# Editing a minibinder against an archaeal FprA family flavoprotein

The target is an archaeal A-type flavoprotein of the FprA family, possibly just one domain of it. Its site combines loops bearing acidic, aromatic and methionine side chains with neighbouring helical surface.

Target sequence: MVDAVVVYSTRSGSTGRMAKAVAEGLVEGGLDVKVYDLRRSIFEDFKEELEKAKAVVVGTPTHDYMPAYEVNVLLSKMEELNVKGKIGAVFGSYGWSGEAVYEVQRRMRSLGFNVVTDPLRIIEDPDEDGLRRCRELGLAIAGKVKGEAS

Starting binder, 65 residues: MSIEEEVRSMSKEDLKEFIRIVKRAFYKNLASMPEEEGMRVYEFIVELFRILREYIEEERREAAQ

Modelled complex:
């Protein structure tokens, strides 16, 4: 049984550290959580968990306005899935431009996700405050998931 | 004229519209593309955005003068 799935892509490790902190917040909030590094995971291996999960949280760095390639692939493949009404959230690190998280937010909304939190952006590598904000995001999402449970 | 020369001859507004069109096609087809082809199209879009960034930076420099 899985309540939330965190999926992310990372090159320098910054978005990966954010993903770990987000997952910690989700677990602190009482959810069963799975975390997938998109560069090391096959979509077919976790797509059923995506369909079962109540929340999906997507992490991406920004590459000149674009989400990471693997995040684009994920979003396109999720068109095959029934994701309508699931809670969605987006986070990521950036250097020059942080537009990727807003692009992912738009695409997740287009897929039918309920993306109610603002994307969390951290410039470059997260410091202790940045990681705390990631944990707080996870905790907030867990609250929303539990608030929808009846 | 090469594709790069054609792109660099566009106005900023035309380049924005071209990027929008290419991104839409990319998103529509990506799930069925071979990885190598998908990566080439992705990198092309990233390069278009780098050119757009050059336009934005040029405008900022000119406005500061």
């Amino acid at each position: 049984m899985v309540d939330a799935v965190v999926v992310y892509s990372t090159r320098s490790g910054s978005t990966g550290r954010m993903a770990k902190a987000v997952a910690e917040g989700l677990v602190e909030g009482g959810l069963d959580v799975k975390v997938y590094d998109l560069r090391r995971s096959i979509f077919e291996d976790f797509k059923e968990e995506l369909e079962k999960a109540k929340a999906v949280v997507v992490g991406t760095p920004t590459h000149d306005y674009m989400p990471a390639y693997e995040v684009n692939v994920l979003l396109s493949k999720m068109e095959e899935l029934n994701v309508k009404g699931k809670i969605g959230a987006v986070f990521g690190s950036y250097g020059w431009s942080g537009e990727a998280v807003y692009e992912v937010q738009r695409r997740m909304r287009s897929l039918g996700f309920n993306v109610v939190t603002d994307p969390l952006r951290i410039i470059e590598d997260p410091d202790e405050d940045g990681l705390r904000r990631c944990r707080e995001l996870g905790l907030a999402i867990a609250g929303k998931v539990k608030g929808e449970a009846s | 004229m090469s594709i790069e020369e054609e792109v660099r001859s566009m106005s900023k507004e035309d380049l924005k519209e071209f990027i929008r069109i290419v991104k839409r096609a990319f998103y529509k087809n990506l799930a069925s593309m071979p990885e190598e082809e998908g990566m080439r199209v992705y990198e092309f879009i990233v390069e278009l955005f780098r050119i757009l960034r050059e336009y934005i930076e040029e405008e900022r420099r000119e406005a500061a003068q």

The site spans target loop residues R11, H63 to A68 and W96, and helical residues Y69, E70, N72, V73, S76, K77, E103 and R107. The binder meets it with helix 2 (positions 23 to 31) and helix 3 (39 to 53).

All structures and outcomes here are computed, so they are plausible but experimentally unverified. Every edit is in the binder, and each mutant is built on and compared with the reference, the best design so far.

## 1. L30->S and R53->H

Mutant L30->S with R53->H; predicted target binding diminished. Binder L30 lies against target Y69, N72 and V73, whereas serine offers only a hydrogen bond to S76. H53 still touches target W96 but lacks arginine's salt bridge to D64. Either loss could be responsible, and the starting design remains the reference.

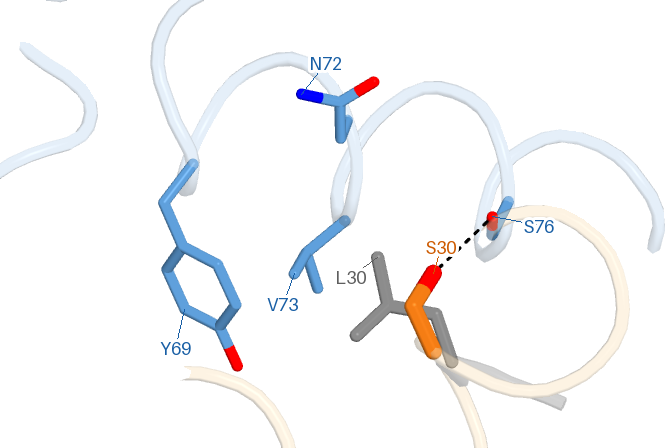
L30->S with target Y69, N72, V73 and S76; in all close-ups the old side chain is gray, the new one orange and target residues blue. Here and below, any dashes link polar atoms that lie close in one sampled model; some don't hold up in repeat predictions, and the text doesn't count them.

## 2. Y27->E and F49->W

If Y27->E with F49->W is tested, it should come out level with the reference. E27 trades a hydrogen bond to target E103 for a salt bridge to R106, but sits near E103's like charge, so the effects may cancel. W49 covers target D64, Y65 and M66 as phenylalanine does. Neither edit is kept.

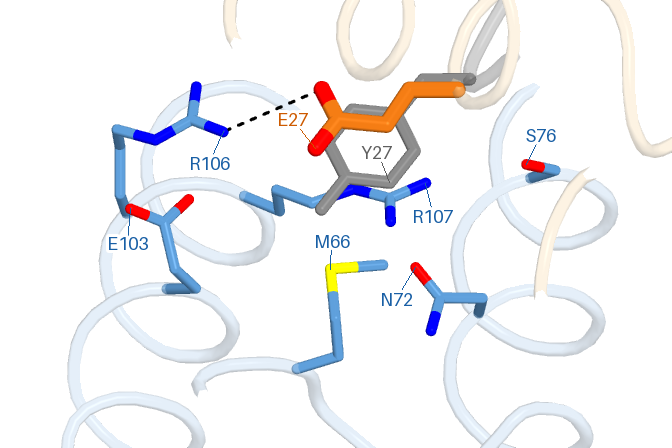
Y27->E with target M66, N72, S76, E103, R106 and R107.

## 3. F26->W

The helix 2 edit F26->W is predicted to strengthen binding. Both rings touch target M66, Y69 and N72, and binder Y27 loses contact with target E103, so the contacts alone do not explain the gain. The larger indole plausibly fills this patch better. The mutant becomes the reference.

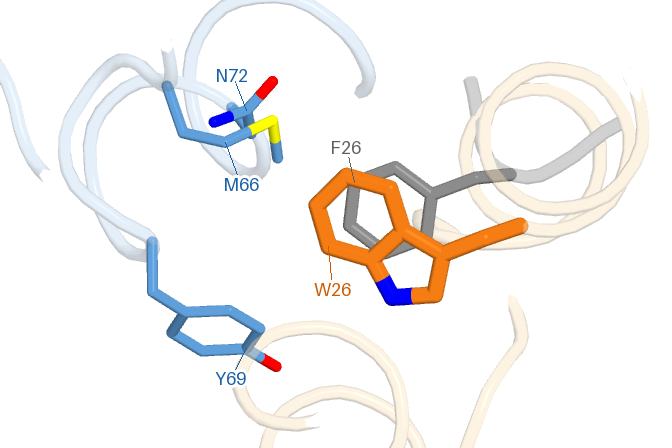
F26->W with target M66, Y69 and N72.

## 4. M39->R and R60->A

Mutant M39->R with R60->A; modelled binding enhanced. In helix 3, R39 preserves methionine's packing against target Y69 and adds a salt bridge to E70, while position 60 has no lasting target contact before or after. The charge pair is an attractive explanation, but the edits are not separated. Both are carried forward.

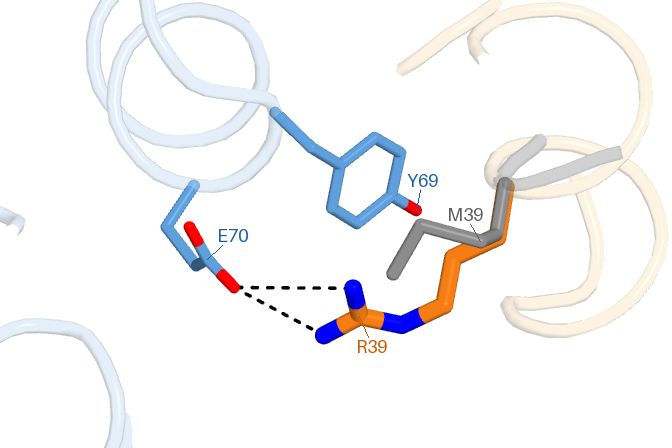
M39->R with target Y69 and E70.

## 5. W26->F and A31->L

W26->F with A31->L is expected to fall behind the reference. The smaller ring loses target M66 here. L31 reaches target S76 and K77 but gives up alanine's backbone hydrogen bond to S76. Mutant 3 suggests that removing tryptophan is the cost, though leucine's share is unknown. The reference stands.

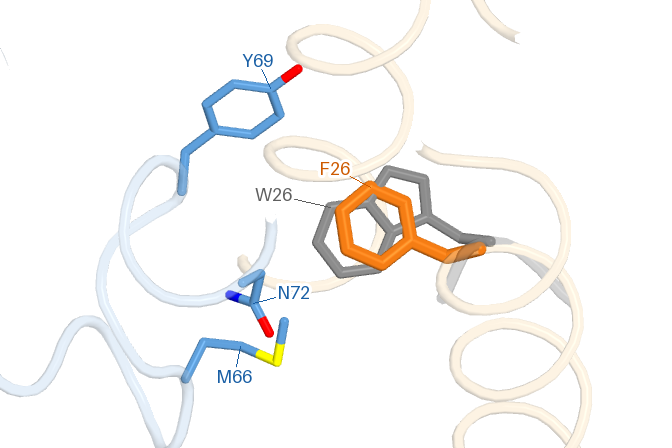
W26->F with target M66, Y69 and N72.

## 6. L30->F

The helix 2 edit L30->F weakens predicted binding. Phenylalanine retains target N72 and V73 but loses Y69, and binder Y27 and A31 both lose packing against target S76. The rigid ring probably fits less well than leucine and shifts its neighbours. L30 stays.

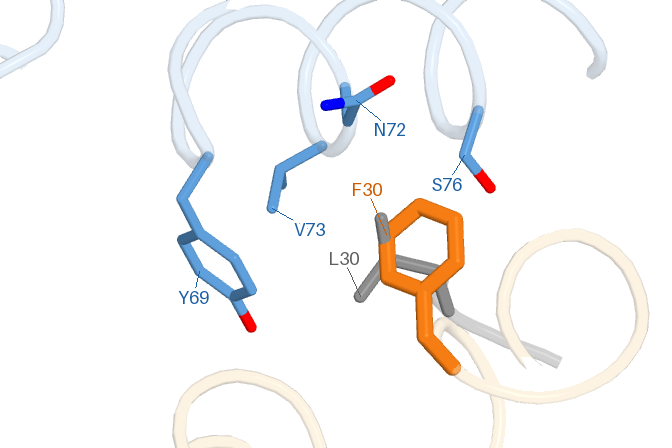
L30->F with target Y69, N72, V73 and S76.

## 7. F49->V

Mutant F49->V; computed binding greatly diminished. Binder F49 spans target D64, Y65 and M66, while valine reaches only Y65. Binder W26 also loses target M66. A short side chain apparently leaves this loop poorly covered, so F49 stays.

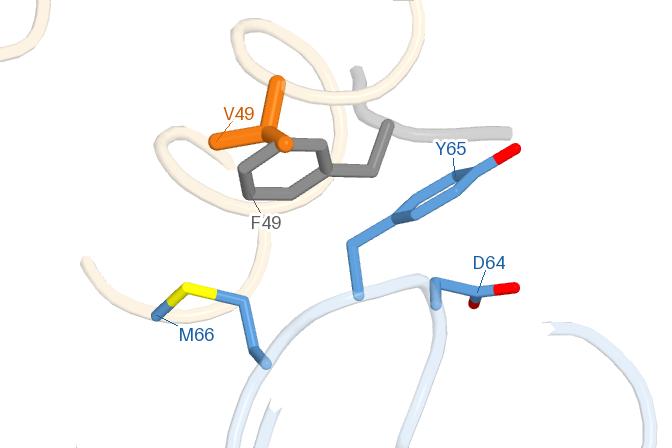
F49->V with target D64, Y65 and M66.

## 8. I45->E and I56->Y

If I45->E with I56->Y is tested, it should finish far behind the reference. E45 still touches target M66, but puts a carboxylate against a nonpolar side chain. Y56 rests on target Y65, which isoleucine only grazes. Burying a charge is a likely penalty, although the tyrosine could contribute. Both are dropped.

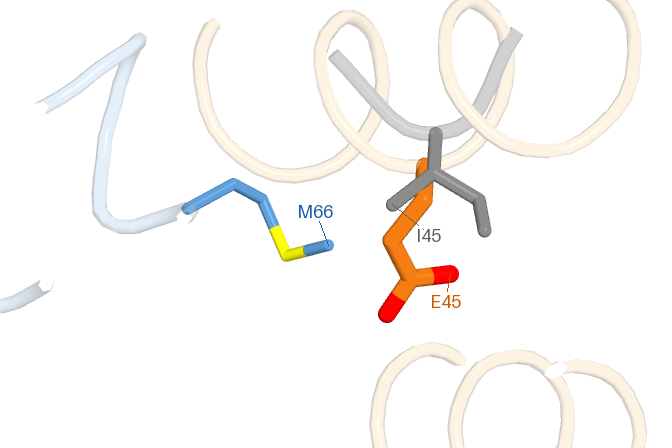
I45->E with target M66.

## 9. Y27->Q and F49->M

Y27->Q with F49->M leaves predicted binding about as it is. Binder Y27 now lies against target N72, L75, S76 and R107; glutamine replaces much of that packing with hydrogen bonds to N72 and E103. M49 keeps all three of phenylalanine's loop partners, probably because it is long and flexible. The reference is unchanged.

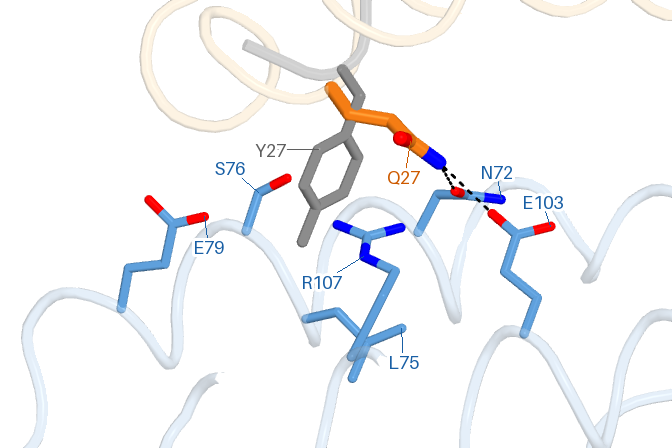
Y27->Q with target N72, L75, S76, E79, E103 and R107.

## 10. Y27->L and R39->N

Mutant Y27->L with R39->N; modelled binding preserved. L27 touches only target R107, and N39 retains target Y69 without the bridge to E70. Neither that bridge nor tyrosine's wider contacts therefore looks essential, which tempers the explanation for mutant 4. Neither edit is kept.

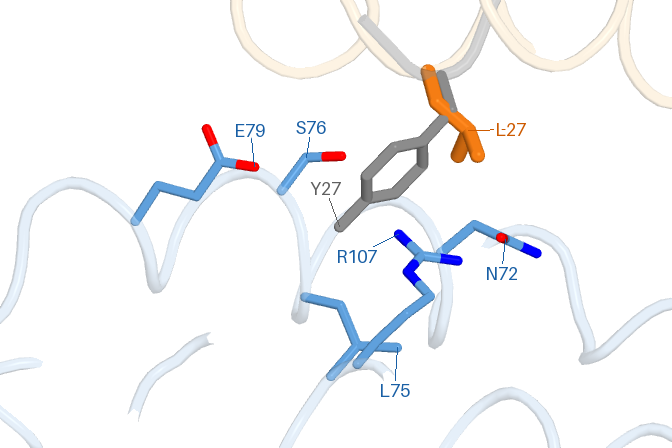
Y27->L with target N72, L75, S76, E79 and R107.

## 11. A31->E and F49->L

A31->E with F49->L is expected to land far behind the reference. E31 loses target S76 and approaches the like-charged E80. L49 still touches target D64, Y65 and M66. Repulsion is the more visible problem, but a poorer leucine fit cannot be excluded. The reference stands.

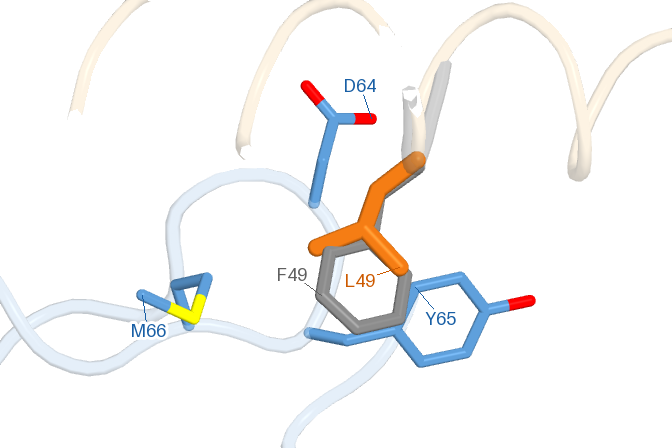
F49->L with target D64, Y65 and M66.

## 12. Y27->R and A31->Q

The helix 2 pair Y27->R and A31->Q makes little difference to predicted binding. R27 forms a salt bridge with target E103 but lies near R107, so the mixed charges may again offset each other. Neutral Q31 touches target S76 and K77 and hydrogen-bonds to the S76 backbone. Neither edit is adopted.

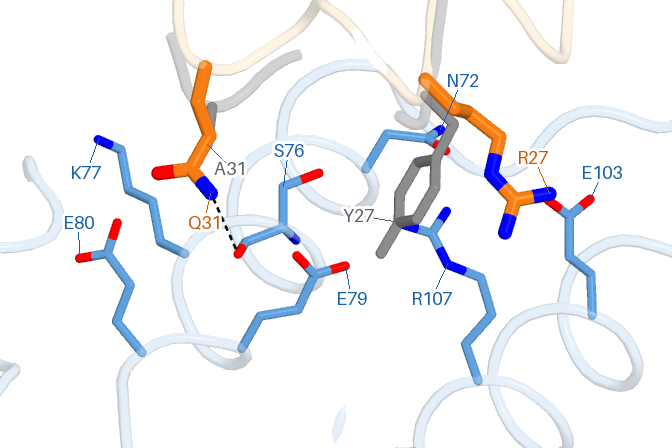
Y27->R and A31->Q with target N72, S76, K77, E79, E80, E103 and R107.

## 13. Y27->L and A31->L

Mutant Y27->L with A31->L; predicted binding enhanced. L27 keeps only target N72, while L31 extends alanine's packing from target S76 to K77. Binder Y42 and V46 also gain packing on target P67 and H63, respectively. Each leucine has appeared with another partner without a gain, so they may work together to seat the helices better. This becomes the reference.

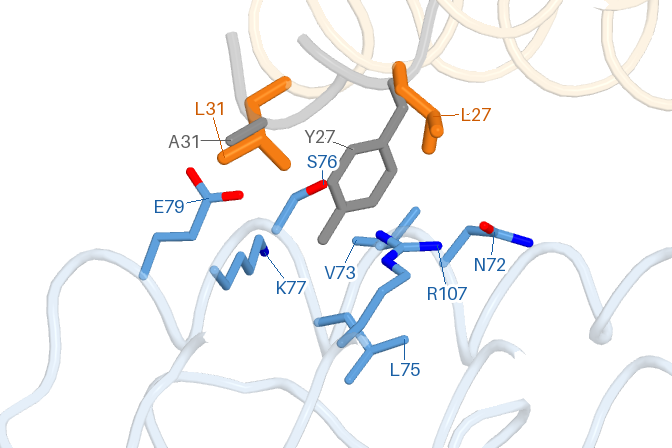
Y27->L and A31->L with target N72, V73, L75, S76, K77, E79 and R107.

## 14. V46->R and F49->M

If V46->R with F49->M is tested, it should roughly match the reference. R46 retains valine's contacts with target H63, D64 and M66 and adds a salt bridge to D64, perhaps offset by nearby target R11. M49 again spans the loop. The reference is unchanged.

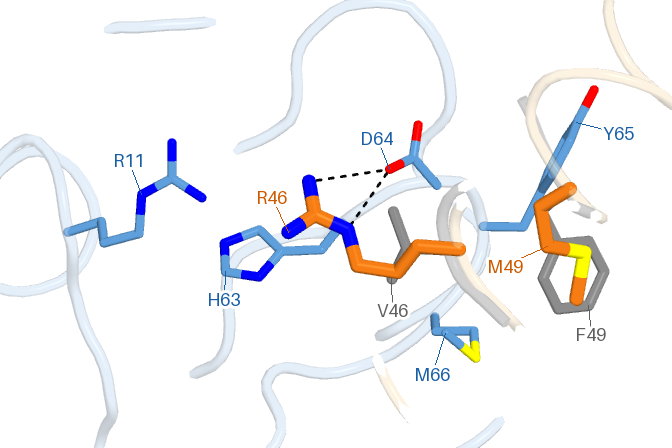
V46->R and F49->M with target R11, H63, D64, Y65 and M66.

## 15. F49->P

The helix 3 edit F49->P is predicted to weaken binding sharply. Like valine, proline touches only target Y65, giving up D64 and M66. Lacking a backbone NH, it may also distort the helix; binder Y42 and R50 each lose a contact. F49 stays.

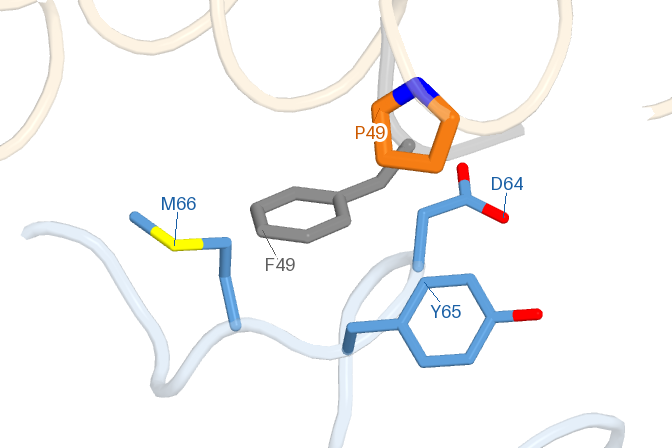
F49->P with target D64, Y65 and M66.

## 16. W26->H and V46->I

Mutant W26->H with V46->I; computed binding greatly diminished. The smaller, more polar H26 holds none of tryptophan's target partners, and binder K23, L27 and L30 lose contacts too. I46 keeps target H63 and M66 but loses D64. A loosened helix 2 seems the likelier cause, though the edits are not separated. Both are dropped.

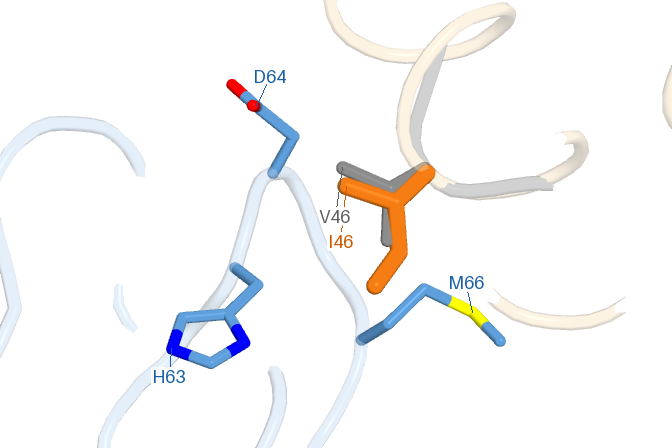
V46->I with target H63, D64 and M66.

## The final design

The best design is mutant 13, carrying F26->W, Y27->L, A31->L, M39->R and R60->A. It is predicted to bind far better than the start, with a confidently modelled interface.

Final sequence: MSIEEEVRSMSKEDLKEFIRIVKRAWLKNLLSMPEEEGRRVYEFIVELFRILREYIEEEAREAAQ

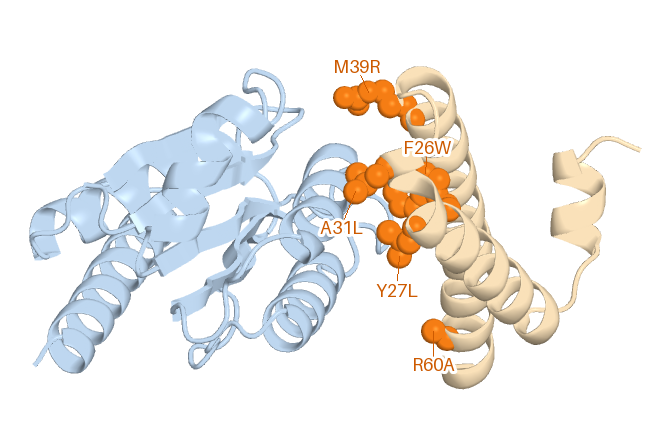
The final complex, with the target pale blue, the binder pale orange and side chains that differ from the start as orange spheres.

## What this target wants

The predictions favor nonpolar cover over target M66 and Y69, supplied by binder positions 26, 30, 42, 45, 46 and 49. Tryptophan is preferred at 26 and leucine at 30. Position 49 suits a large side chain spanning target D64 to M66: phenylalanine, with tryptophan and methionine tolerated in paired edits. Binder Y42, never varied, lies along target M66 to Y69 and hydrogen-bonds to the P67 backbone.

Binder position 27 accepts varied chemistry, and does best as leucine together with L31. Salt bridges join binder K23, R39 and E43 to target E103, E70 and R11, respectively, but none is shown to be essential.

The predictions disfavor valine or proline at binder position 49 and phenylalanine at 30. With less certainty, because the edits came in pairs, they also argue against histidine at 26, serine at 30, and glutamate at 45 beside target M66 or at 31 near target E80.